How does a small helical protein hold on to a surface where nonpolar side chains lie among exposed backbone groups and carboxylates? Covering the nonpolar parts pays, but every polar group stripped of water needs a new partner. That was the problem posed by this site on an Hda lid domain-containing protein from Neisseriaceae.

The target sequence was: MIKHAKTTYNKPVYHPSECRTVNQLIFDFAAHDYPSFDKFLGTENAELVYVLRHKHGQFIYVWGEEGAGKSHLLQAWVAQALEAGKNAAYIDAASMPLTDAAFEAEYLAVDQVEKLGNEEQALLFSIFNRFRNSGKGFLLLGSEYTPQQLVIREDLRTRMAYCLVYEVKPLTDQEKIDALASMAAARQVTVDSEIFEYLLKHWRRDMDSLMMMLDTLDNYAVTMGKRITLPLLRQLLKQQETQ

The starting design, a minibinder of 75 residues, was: QAHLIVNFYPTLQKLYKLTQDEKEKVPEGSDDWKTYSYFQKRILEYPAILFKNSRISQELIDEIKKFILEAQNYL

Folding the sequences together gives this model.
């Protein structure tokens, strides 16, 4: 048990026997879905991947539409730093507050920076200054918006000028198909590429939805002992549409 | 090991957000409110511990997993 010496706290009483909350499994610890640069297939993003892998630039800002791979790139960048024995962290500002603990990072990734509150923006400004002045520390920022489009404090905006700015271009349909085929192969699930082509054309185009469908098809194939075929897929999608 | 730590970040952040959503539905100072606040405080401590400890023990990994399941079941 890790000790709690860093915090002075009065633990509240809680009621574990009366769990009234969500019945959904929130977390999956399966290890086969690690974000890495090797799993990132965006060929139009090769310069960005090269820059991130080789740490060219102390301050980097990536922007692009949802589902383009920003979170994958930020998490892969953090994983690379951790593998090298560096202090590194990934913070999604939409989910959790940025706190003073971020100063301990040598490699700090902040996703969805447009979601930072006013105090968090002031903190990020201070982090920029410390990293710039010491020449130590690396900052990778992600957003749907360019730095010019951000609605942020003017002091923080002046620090965005330190960043090398890259667009994360969306994966092509072929790149999405190749990624899904690779993931299916890693799970030892036989899925013809026409299945992924059909999903992209007739269902959804974002990688998160496509990956969830792959999980669904995988579970079905295991449970029923059947191969995944286009007629079966059409039946499953039809059932989801009527319900 | 590094890949495990990277997966903990999104998981802890999702748990923080879900906890915040439930915390907003209950009166401030209630037993549930205090429990949610405790979970959030624990969640915020783990990044600092993970930062300073580029090598983490299996015991810490198991502790974090156990905490995540405990909090999830409470929610």
């Amino acid at each position: 048990m890790i000790k709690h010496a860093k915090t002075t706290y009065n633990k509240p009483v809680y009621h574990p026997s009366e769990c009234r909350t969500v019945n959904q499994l929130i977390f999956d610890f399966a290890a086969h879905d690690y974000p890495s640069f090797d799993k990132f297939l965006g060929t139009e993003n090769a310069e960005l991947v090269y820059v991130l892998r080789h740490k060219h630039g102390q301050f980097i800002y990536v922007w692009g539409e949802e589902g383009a791979g920003k979170s994958h790139l930020l998490q892969a960048w953090v994983a690379q730093a951790l593998e090298a024995g560096k202090n590194a962290a990934y913070i999604d500002a939409a989910s959790m507050p940025l706190t003073d603990a971020a100063f301990e990072a040598e490699y700090l990734a902040v996703d969805q920076v447009e979601k930072l509150g006013n105090e968090e923006q002031a903190l990020l400004f201070s982090i920029f200054n410390r990293f710039r002045n010491s020449g130590k520390g690396f900052l990778l920022l992600g957003s749907e918006y360019t730095p010019q489009q951000l609605v942020i404090r003017e002091d923080l905006r002046t620090r965005m000028a330190y960043c090398l700015v890259y667009e994360v271009k969306p994966l092509t349909d072929q790149e999405k198909i190749d990624a899904l085929a690779s993931m299916a192969a890693a799970r030892q699930v036989t899925v013809d590429s026409e299945i992924f082509e059909y999903l992209l054309k007739h269902w959804r185009r974002d990688m998160d939805s496509l990956m969830m469908m792959l999980d669904t098809l995988d579970n079905y194939a295991v449970t029923m002992g059947k191969r995944i075929t286009l007629p079966l897929l059409r039946q499953l999608l039809k059932q989801q549409e009527t319900q | 090991q590094a890949h495990l730590i990277v997966n903990f970040y999104p998981t802890l952040q999702k748990l923080y957000k879900l906890t915040q959503d439930e915390k907003e539905k209950v009166p401030e100072g209630s037993d549930d409110w205090k429990t949610y606040s405790y979970f959030q405080k624990r969640i915020l401590e783990y990044p600092a511990i993970l930062f300073k400890n580029s090598r983490i023990s299996q015991e810490l990994i198991d502790e974090i997993k156990k905490f995540i399941l405990e909090a999830q079941n409470y929610l």

Every structure and every change in binding described here came from computation, and none was measured at the bench.

The first variant, F51Y+K52S in helix 2, was expected to be a weaker binder than the start. The binder's Phe51 had rested against target Ala89, Ala101, Ala102 and Glu104. In a shifted pose, tyrosine hydrogen-bonded to the backbone of target Ala88 but left Ala101 and Ala102, while serine gave up the lysine's contact with Glu104. Either loss could have mattered, and the starting sequence remained the working design.

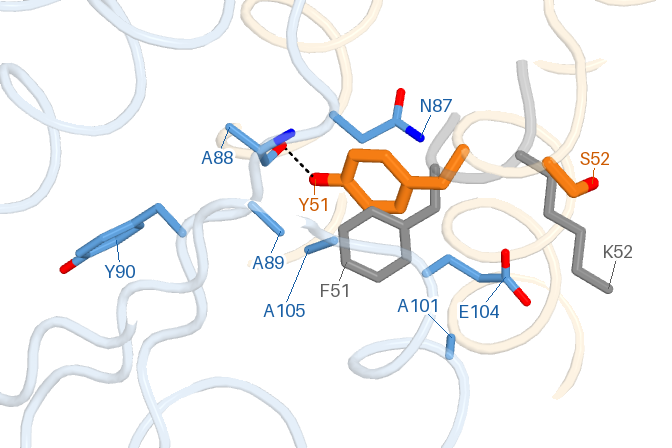
F51Y+K52S is shown near target Ala88, Ala89 and Glu104, with old side chains gray, new ones orange and target residues blue. In every panel, a dashed line is a polar contact in that particular model; the text counts only contacts that most of the models share.

N73E, in helix 3, left predicted affinity essentially unchanged. Asparagine had grazed target Cys19, and glutamate only grazed target Tyr14, so the position seemed too peripheral for a new charge to count. It was not kept.

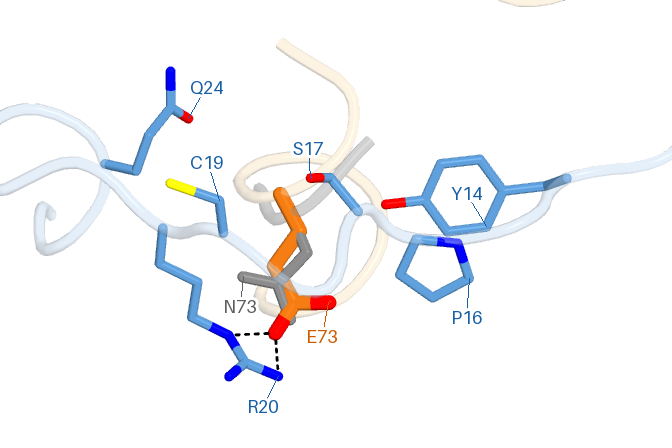
N73E is shown with target Tyr14 and Cys19.

With H3Y+I43E+A48E+I49V, predicted affinity fell sharply, and the binder could not be placed reliably. Its His3 had lain against target Tyr34 and hydrogen-bonded to Glu83, while its Ile43 and Ala48 had skimmed target Met96 and Ala101. Carboxylates near those nonpolar residues may have been costly, as may losing the histidine, but the effects could not be separated.

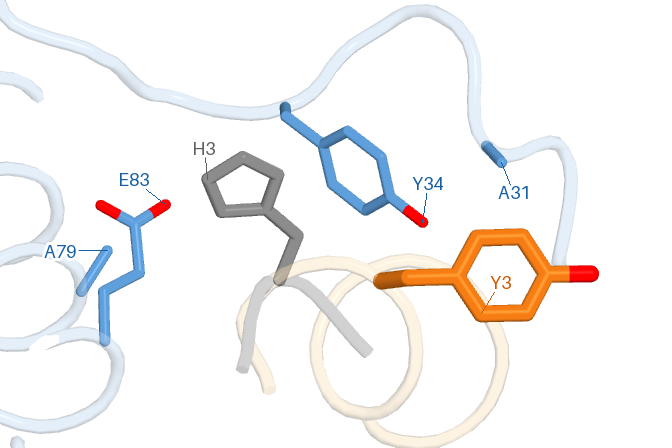
H3Y is laid onto the earlier design's pose beside target Tyr34 and Glu83.

Q13Y, in helix 1, was strongly disfavored by the calculation. The binder's Gln13 had hydrogen-bonded to the backbone of target Tyr90 and Asp92 while fitting against Ile91 and Met96. Tyrosine yielded no trustworthy complex, plausibly because a long, rigid ring could not fit so close to the target strand.

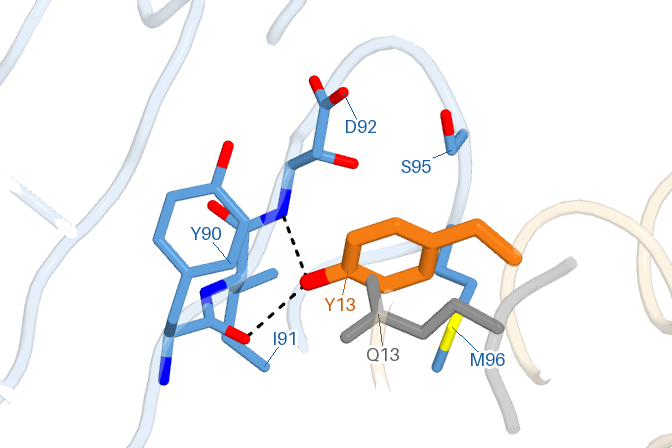
Q13Y is shown with target Tyr90, Ile91, Asp92 and Met96.

F51D scored far below the working design, with no dependable binding mode. The phenyl ring had covered the target's Ala89, Ala101 and Ala102. Aspartate offered little to cover them with and would have brought a negative charge near target Glu104, a likely double penalty.

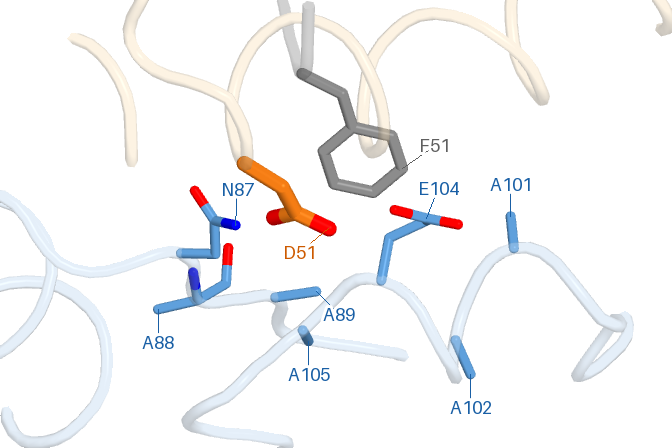
F51D is shown among target Ala89, Ala101, Ala102 and Glu104.

The variant L4V+N7M+Y16V+E70F was expected to be a much weaker binder, and its placement was uncertain. The binder's Tyr16 had lain over target Met96 and Pro97, and its Glu70 against target Tyr14, whereas Leu4 and Asn7 only brushed the target around Tyr34. Shrinking the tyrosine was a reasonable suspect, though it was never tested alone.

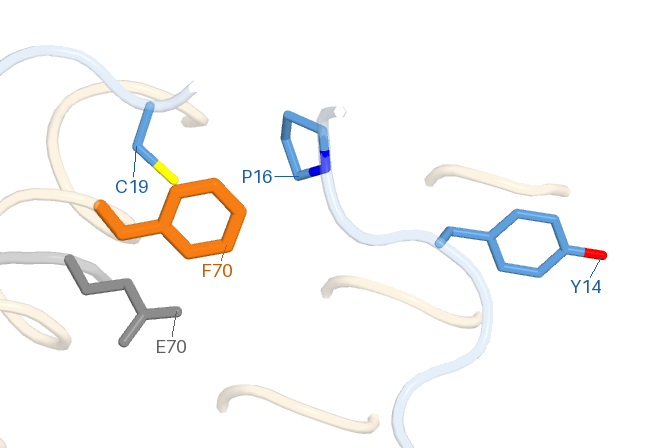
E70F is shown with target Tyr14, Pro16 and Cys19.

With A48R+R55K, predicted affinity rose sharply, and this became the working design. Where alanine had hardly reached target Ala101, the binder's Arg48 lay against it and formed salt bridges with Asp100 and Glu104. Loop position 55 had no lasting contact before or after. The pose also moved, bringing binder Leu44 onto target Thr99 and drawing binder Phe51 off Ala89 and Ala101. Charge pairing was an attractive explanation, but the mutations had arrived together.

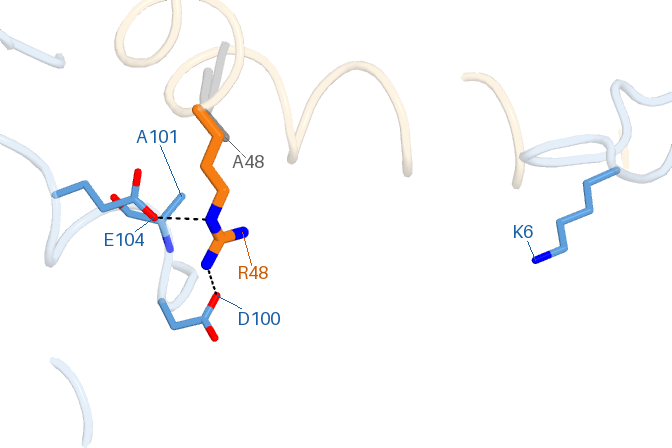
A48R is shown with target Asp100, Ala101 and Glu104.

A2M+K34G+R48Y+I68L was computed to be highly unfavorable and gave no credible pose. Tyrosine could not reproduce the arginine's salt bridges, and methionine needed more room than alanine beside target Leu82 and Glu83. Glycine may have loosened helix 2, and the binder's Ile68 had touched target Phe27. Any of these changes could have contributed.

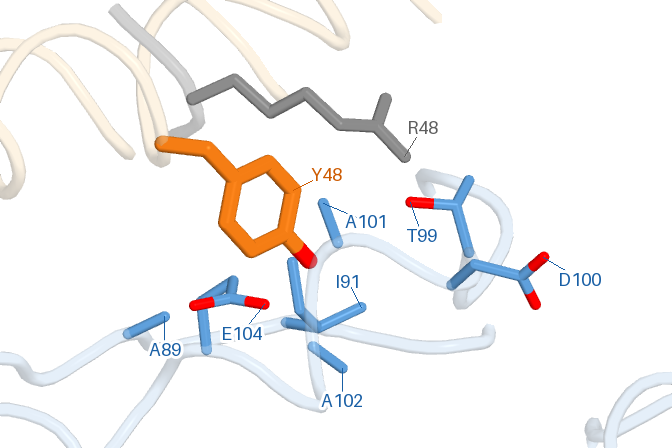
R48Y is shown near target Asp100, Ala101 and Glu104.

P10V+V26I+R48A+F51Y scored above the working design and replaced it. In helix 1, proline had scarcely met target Gln75, whereas valine settled against Gln75 and Tyr90 and restored a backbone NH to the helix. The salt bridges at position 48 vanished, but the pose shifted and binder Tyr51 covered target Ala89, Ile91, Ala101 and Ala102. Binder position 26 stayed out of contact. Better nonpolar packing may have outweighed the lost charge pairs. F51Y had also appeared in a disfavored variant with different contacts, so its fit seemed to depend on its company.

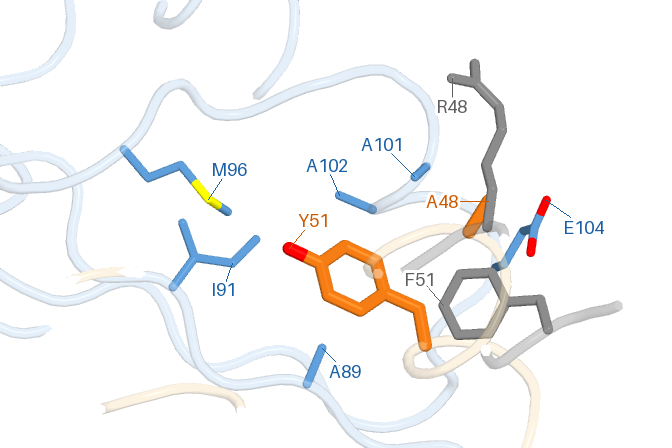
F51Y+R48A is shown near target Ala89, Ile91, Ala101 and Glu104, with the old binder laid onto the new pose.

The calculation was indifferent to T19S+D21E+L50M+S54P, which was set aside. Binder positions 19 and 21 stayed off the target, and methionine lost a faint contact with target Ala88. Proline in the loop kept serine's contact with target Gly85 and added Lys86, without evident net benefit.

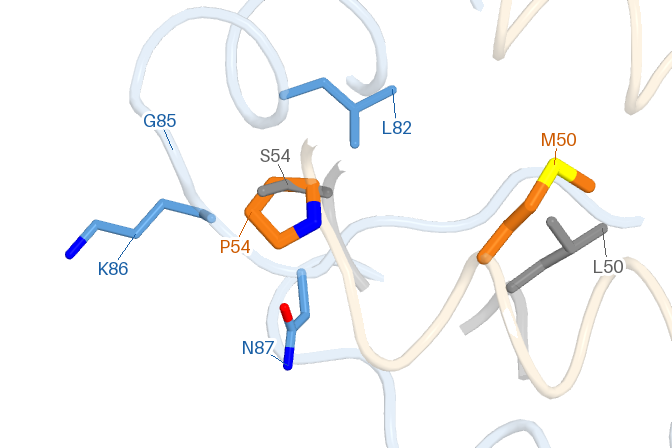
S54P+L50M is shown with target Leu82, Gly85, Lys86 and Asn87.

A48R, now tried alone, scored level with the working design and was not retained. Arginine replaced alanine's glancing contact with target Ala101 by a salt bridge to Asp100, this time without Glu104. An exposed ion pair often barely repays the water it displaces, and any earlier benefit may have belonged to the earlier pose.

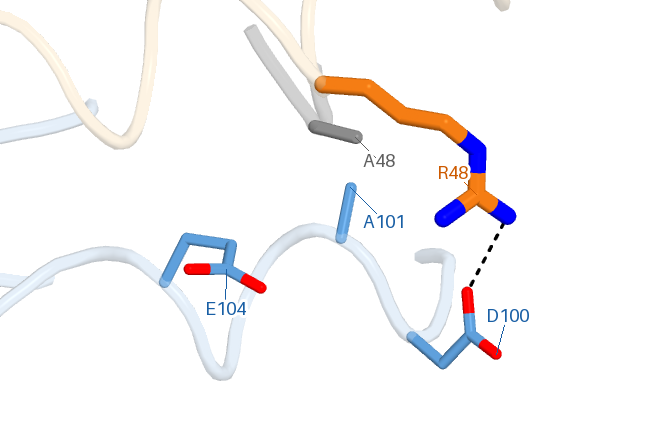
A48R is shown beside target Asp100, Ala101 and Glu104.

Predicted affinity held steady with D32T+K34Y+Y51L+K52H, and the working design stood. Binder positions 32 and 34 made no persistent contact. In a shifted pose, Leu51 kept target Ala89 but exchanged Ile91, Ala101 and Ala102 for Asn87, Ala88 and Ala105, while the binder's His52 only skimmed Glu104. Position 51 apparently tolerated an aliphatic side chain, although new helix 1 contacts with target Leu25 may have compensated.

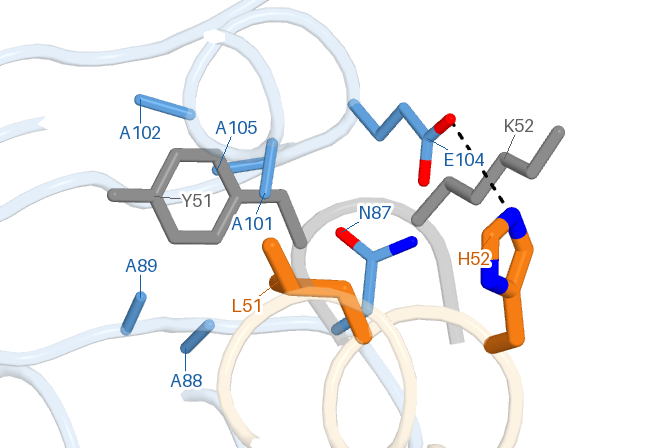
Y51L+K52H is shown with target Asn87, Ala89, Glu104 and Ala105.

P47L was favored by the calculation and entered the working design. Proline had only grazed target Met96 and Ala101. Leucine made solid contact with Met96, which the binder's Leu44 relinquished. The credit here belonged to one mutation, probably because leucine suited the flexible, nonpolar methionine, and perhaps because helix 2 was more regular without proline.

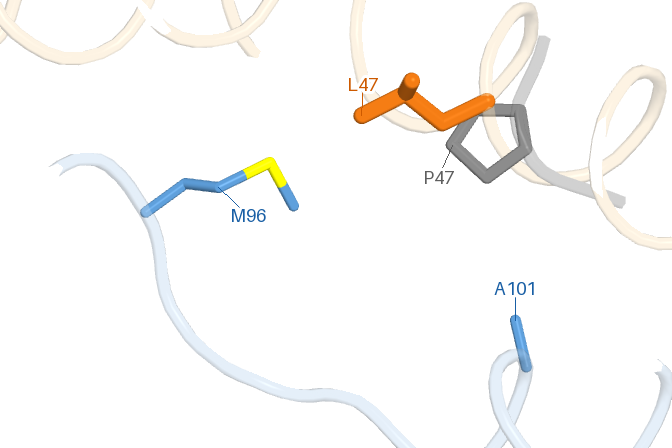
P47L is shown with target Met96 and Ala101.

Predicted affinity fell with A2S+Y9L+L47Y+A48L. The binder's Tyr9 had lain along target Ala88, Ala89 and Tyr90 and hydrogen-bonded to the Ala88 backbone, and leucine kept none of this. Serine lost alanine's contact with target Ala79, while binder position 48 stayed marginal. The new Tyr47 bonded to the backbone of target Tyr90 and touched Ile91 and Met96, but that apparently did not cover the losses, which included hydrogen bonds from binder His3 and Ser54.

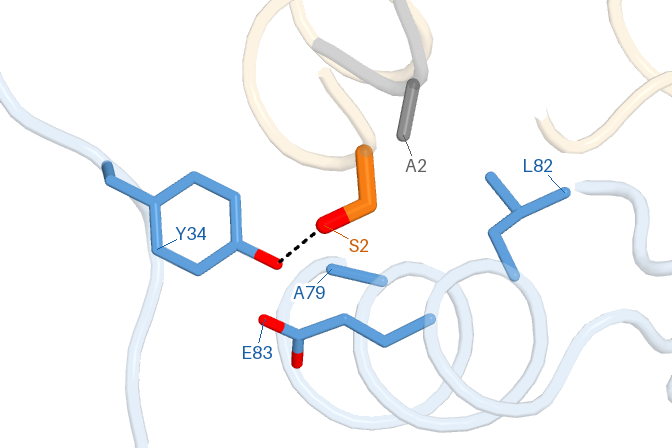
A2S is shown with target Ala79, Leu82 and Glu83.

V10F was computed to be unfavorable. Valine had fitted against target Gln75 and Tyr90, while phenylalanine left Tyr90 and reached Tyr34, Val78 and Ala79. The pose shifted, and the binder's Ala2 lost target Ala79, Leu82 and Glu83. The ring seemed to win its contacts by prying away the start of helix 1.

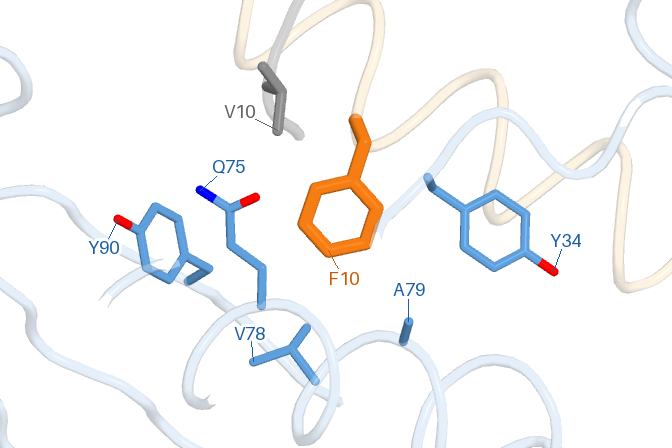
V10F is shown among target Tyr34, Gln75, Val78, Ala79 and Tyr90.

D31E+Y38D+R42K+K55R made no appreciable difference to predicted affinity and was dropped. None of these binder positions held the target consistently before or after mutation, which probably explained the tolerance.

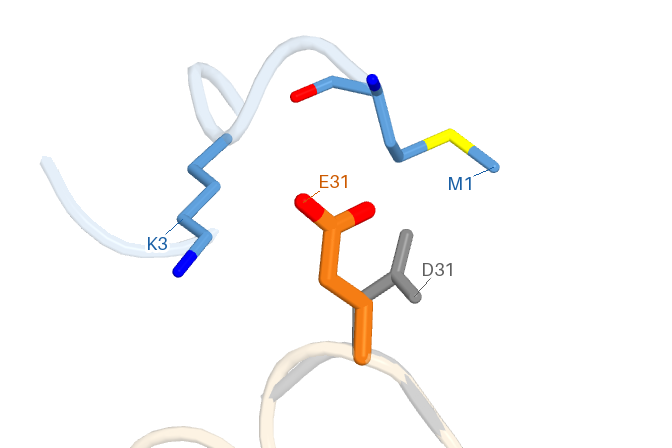
D31E is shown near target Met1 and Lys3, with the old binder laid onto the new pose.

Q13L+N53D scored on a par with the working design and was not adopted. Leucine gave up glutamine's hydrogen bonds to the target backbone but nestled against Tyr90, Ile91 and Met96, and binder position 53 remained at the fringe near target Asn87. Packing could apparently stand in for those bonds, which suggested that the earlier trouble with tyrosine at position 13 was one of size or shape.

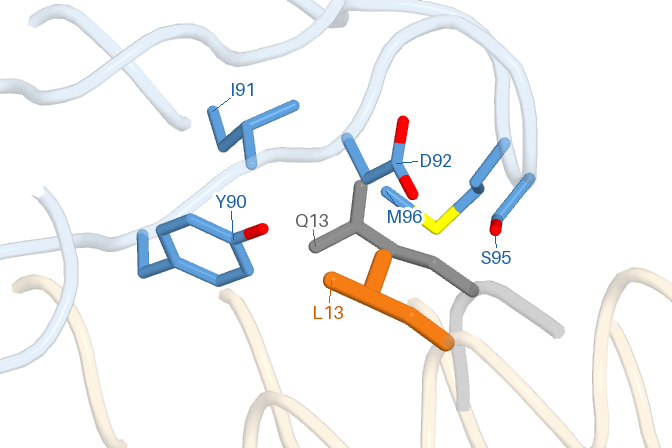
Q13L is shown with target Tyr90, Ile91, Asp92 and Met96.

H3R was computed to be neutral, so histidine stayed. Arginine lost the hydrogen bonds to target Glu83 and the Pro35 backbone but lay against Tyr34 and Pro35. Here too, contact along the side chain may have made up for lost polar bonds.

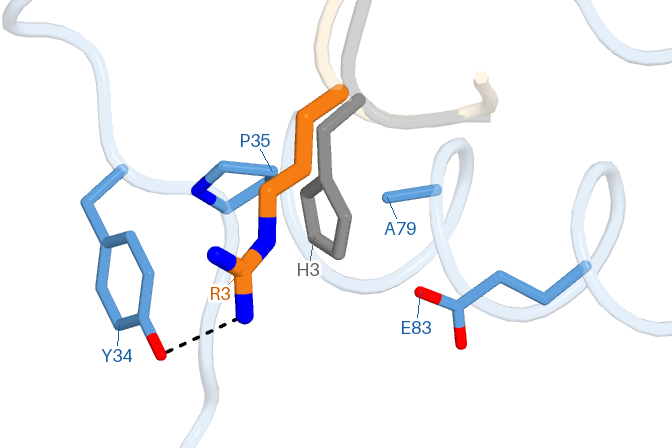
H3R is shown with target Tyr34, Pro35 and Glu83.

The best design overall was therefore the one reached with P47L. It carried P10V+V26I+P47L+F51Y+R55K relative to the start, had a confidently modelled interface, and was expected to be a much stronger binder.

Its sequence was: QAHLIVNFYVTLQKLYKLTQDEKEKIPEGSDDWKTYSYFQKRILEYLAILYKNSKISQELIDEIKKFILEAQNYL

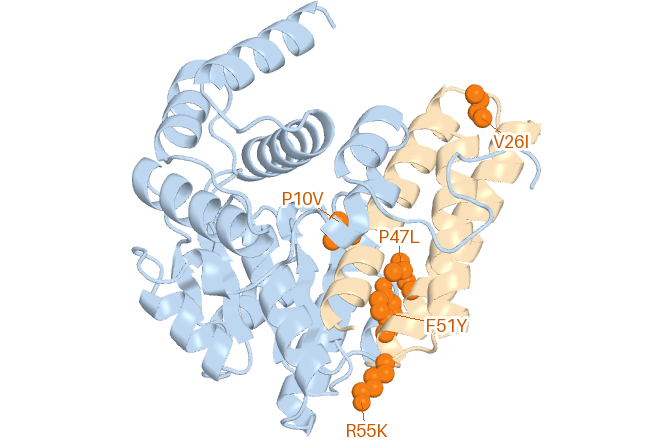
The final complex is shown with the target pale blue, the binder pale orange and side chains that differ from the start as orange spheres.

What, then, did this target want? The predictions favored a closely fitted helix 1. The binder's Ala2, Ile5 and Val6 supplied compact nonpolar side chains for the target helix between Gln75 and Glu83, and valine was preferred to phenylalanine at position 10. Its Tyr9 and Gln13 met the backbone of the target strand from Ala88 to Asp92, and its Tyr16 covered Met96 and Pro97. Binder position 13 also accepted leucine, and position 3 either histidine or arginine.

On helix 2, the predictions favored leucine at position 47 against target Met96 and a sizeable, uncharged side chain at 51 over the alanine-rich patch, with binder Lys52 beside target Glu104. Arginine at 48 gave no dependable advantage, nor did changes away from the interface. The clearest things to avoid, by these calculations, were a carboxylate at position 51 and bulky rings at 10 and 13. Removing the binder's tyrosines at 9 and 16 also looked risky, though that evidence came only from combined mutations.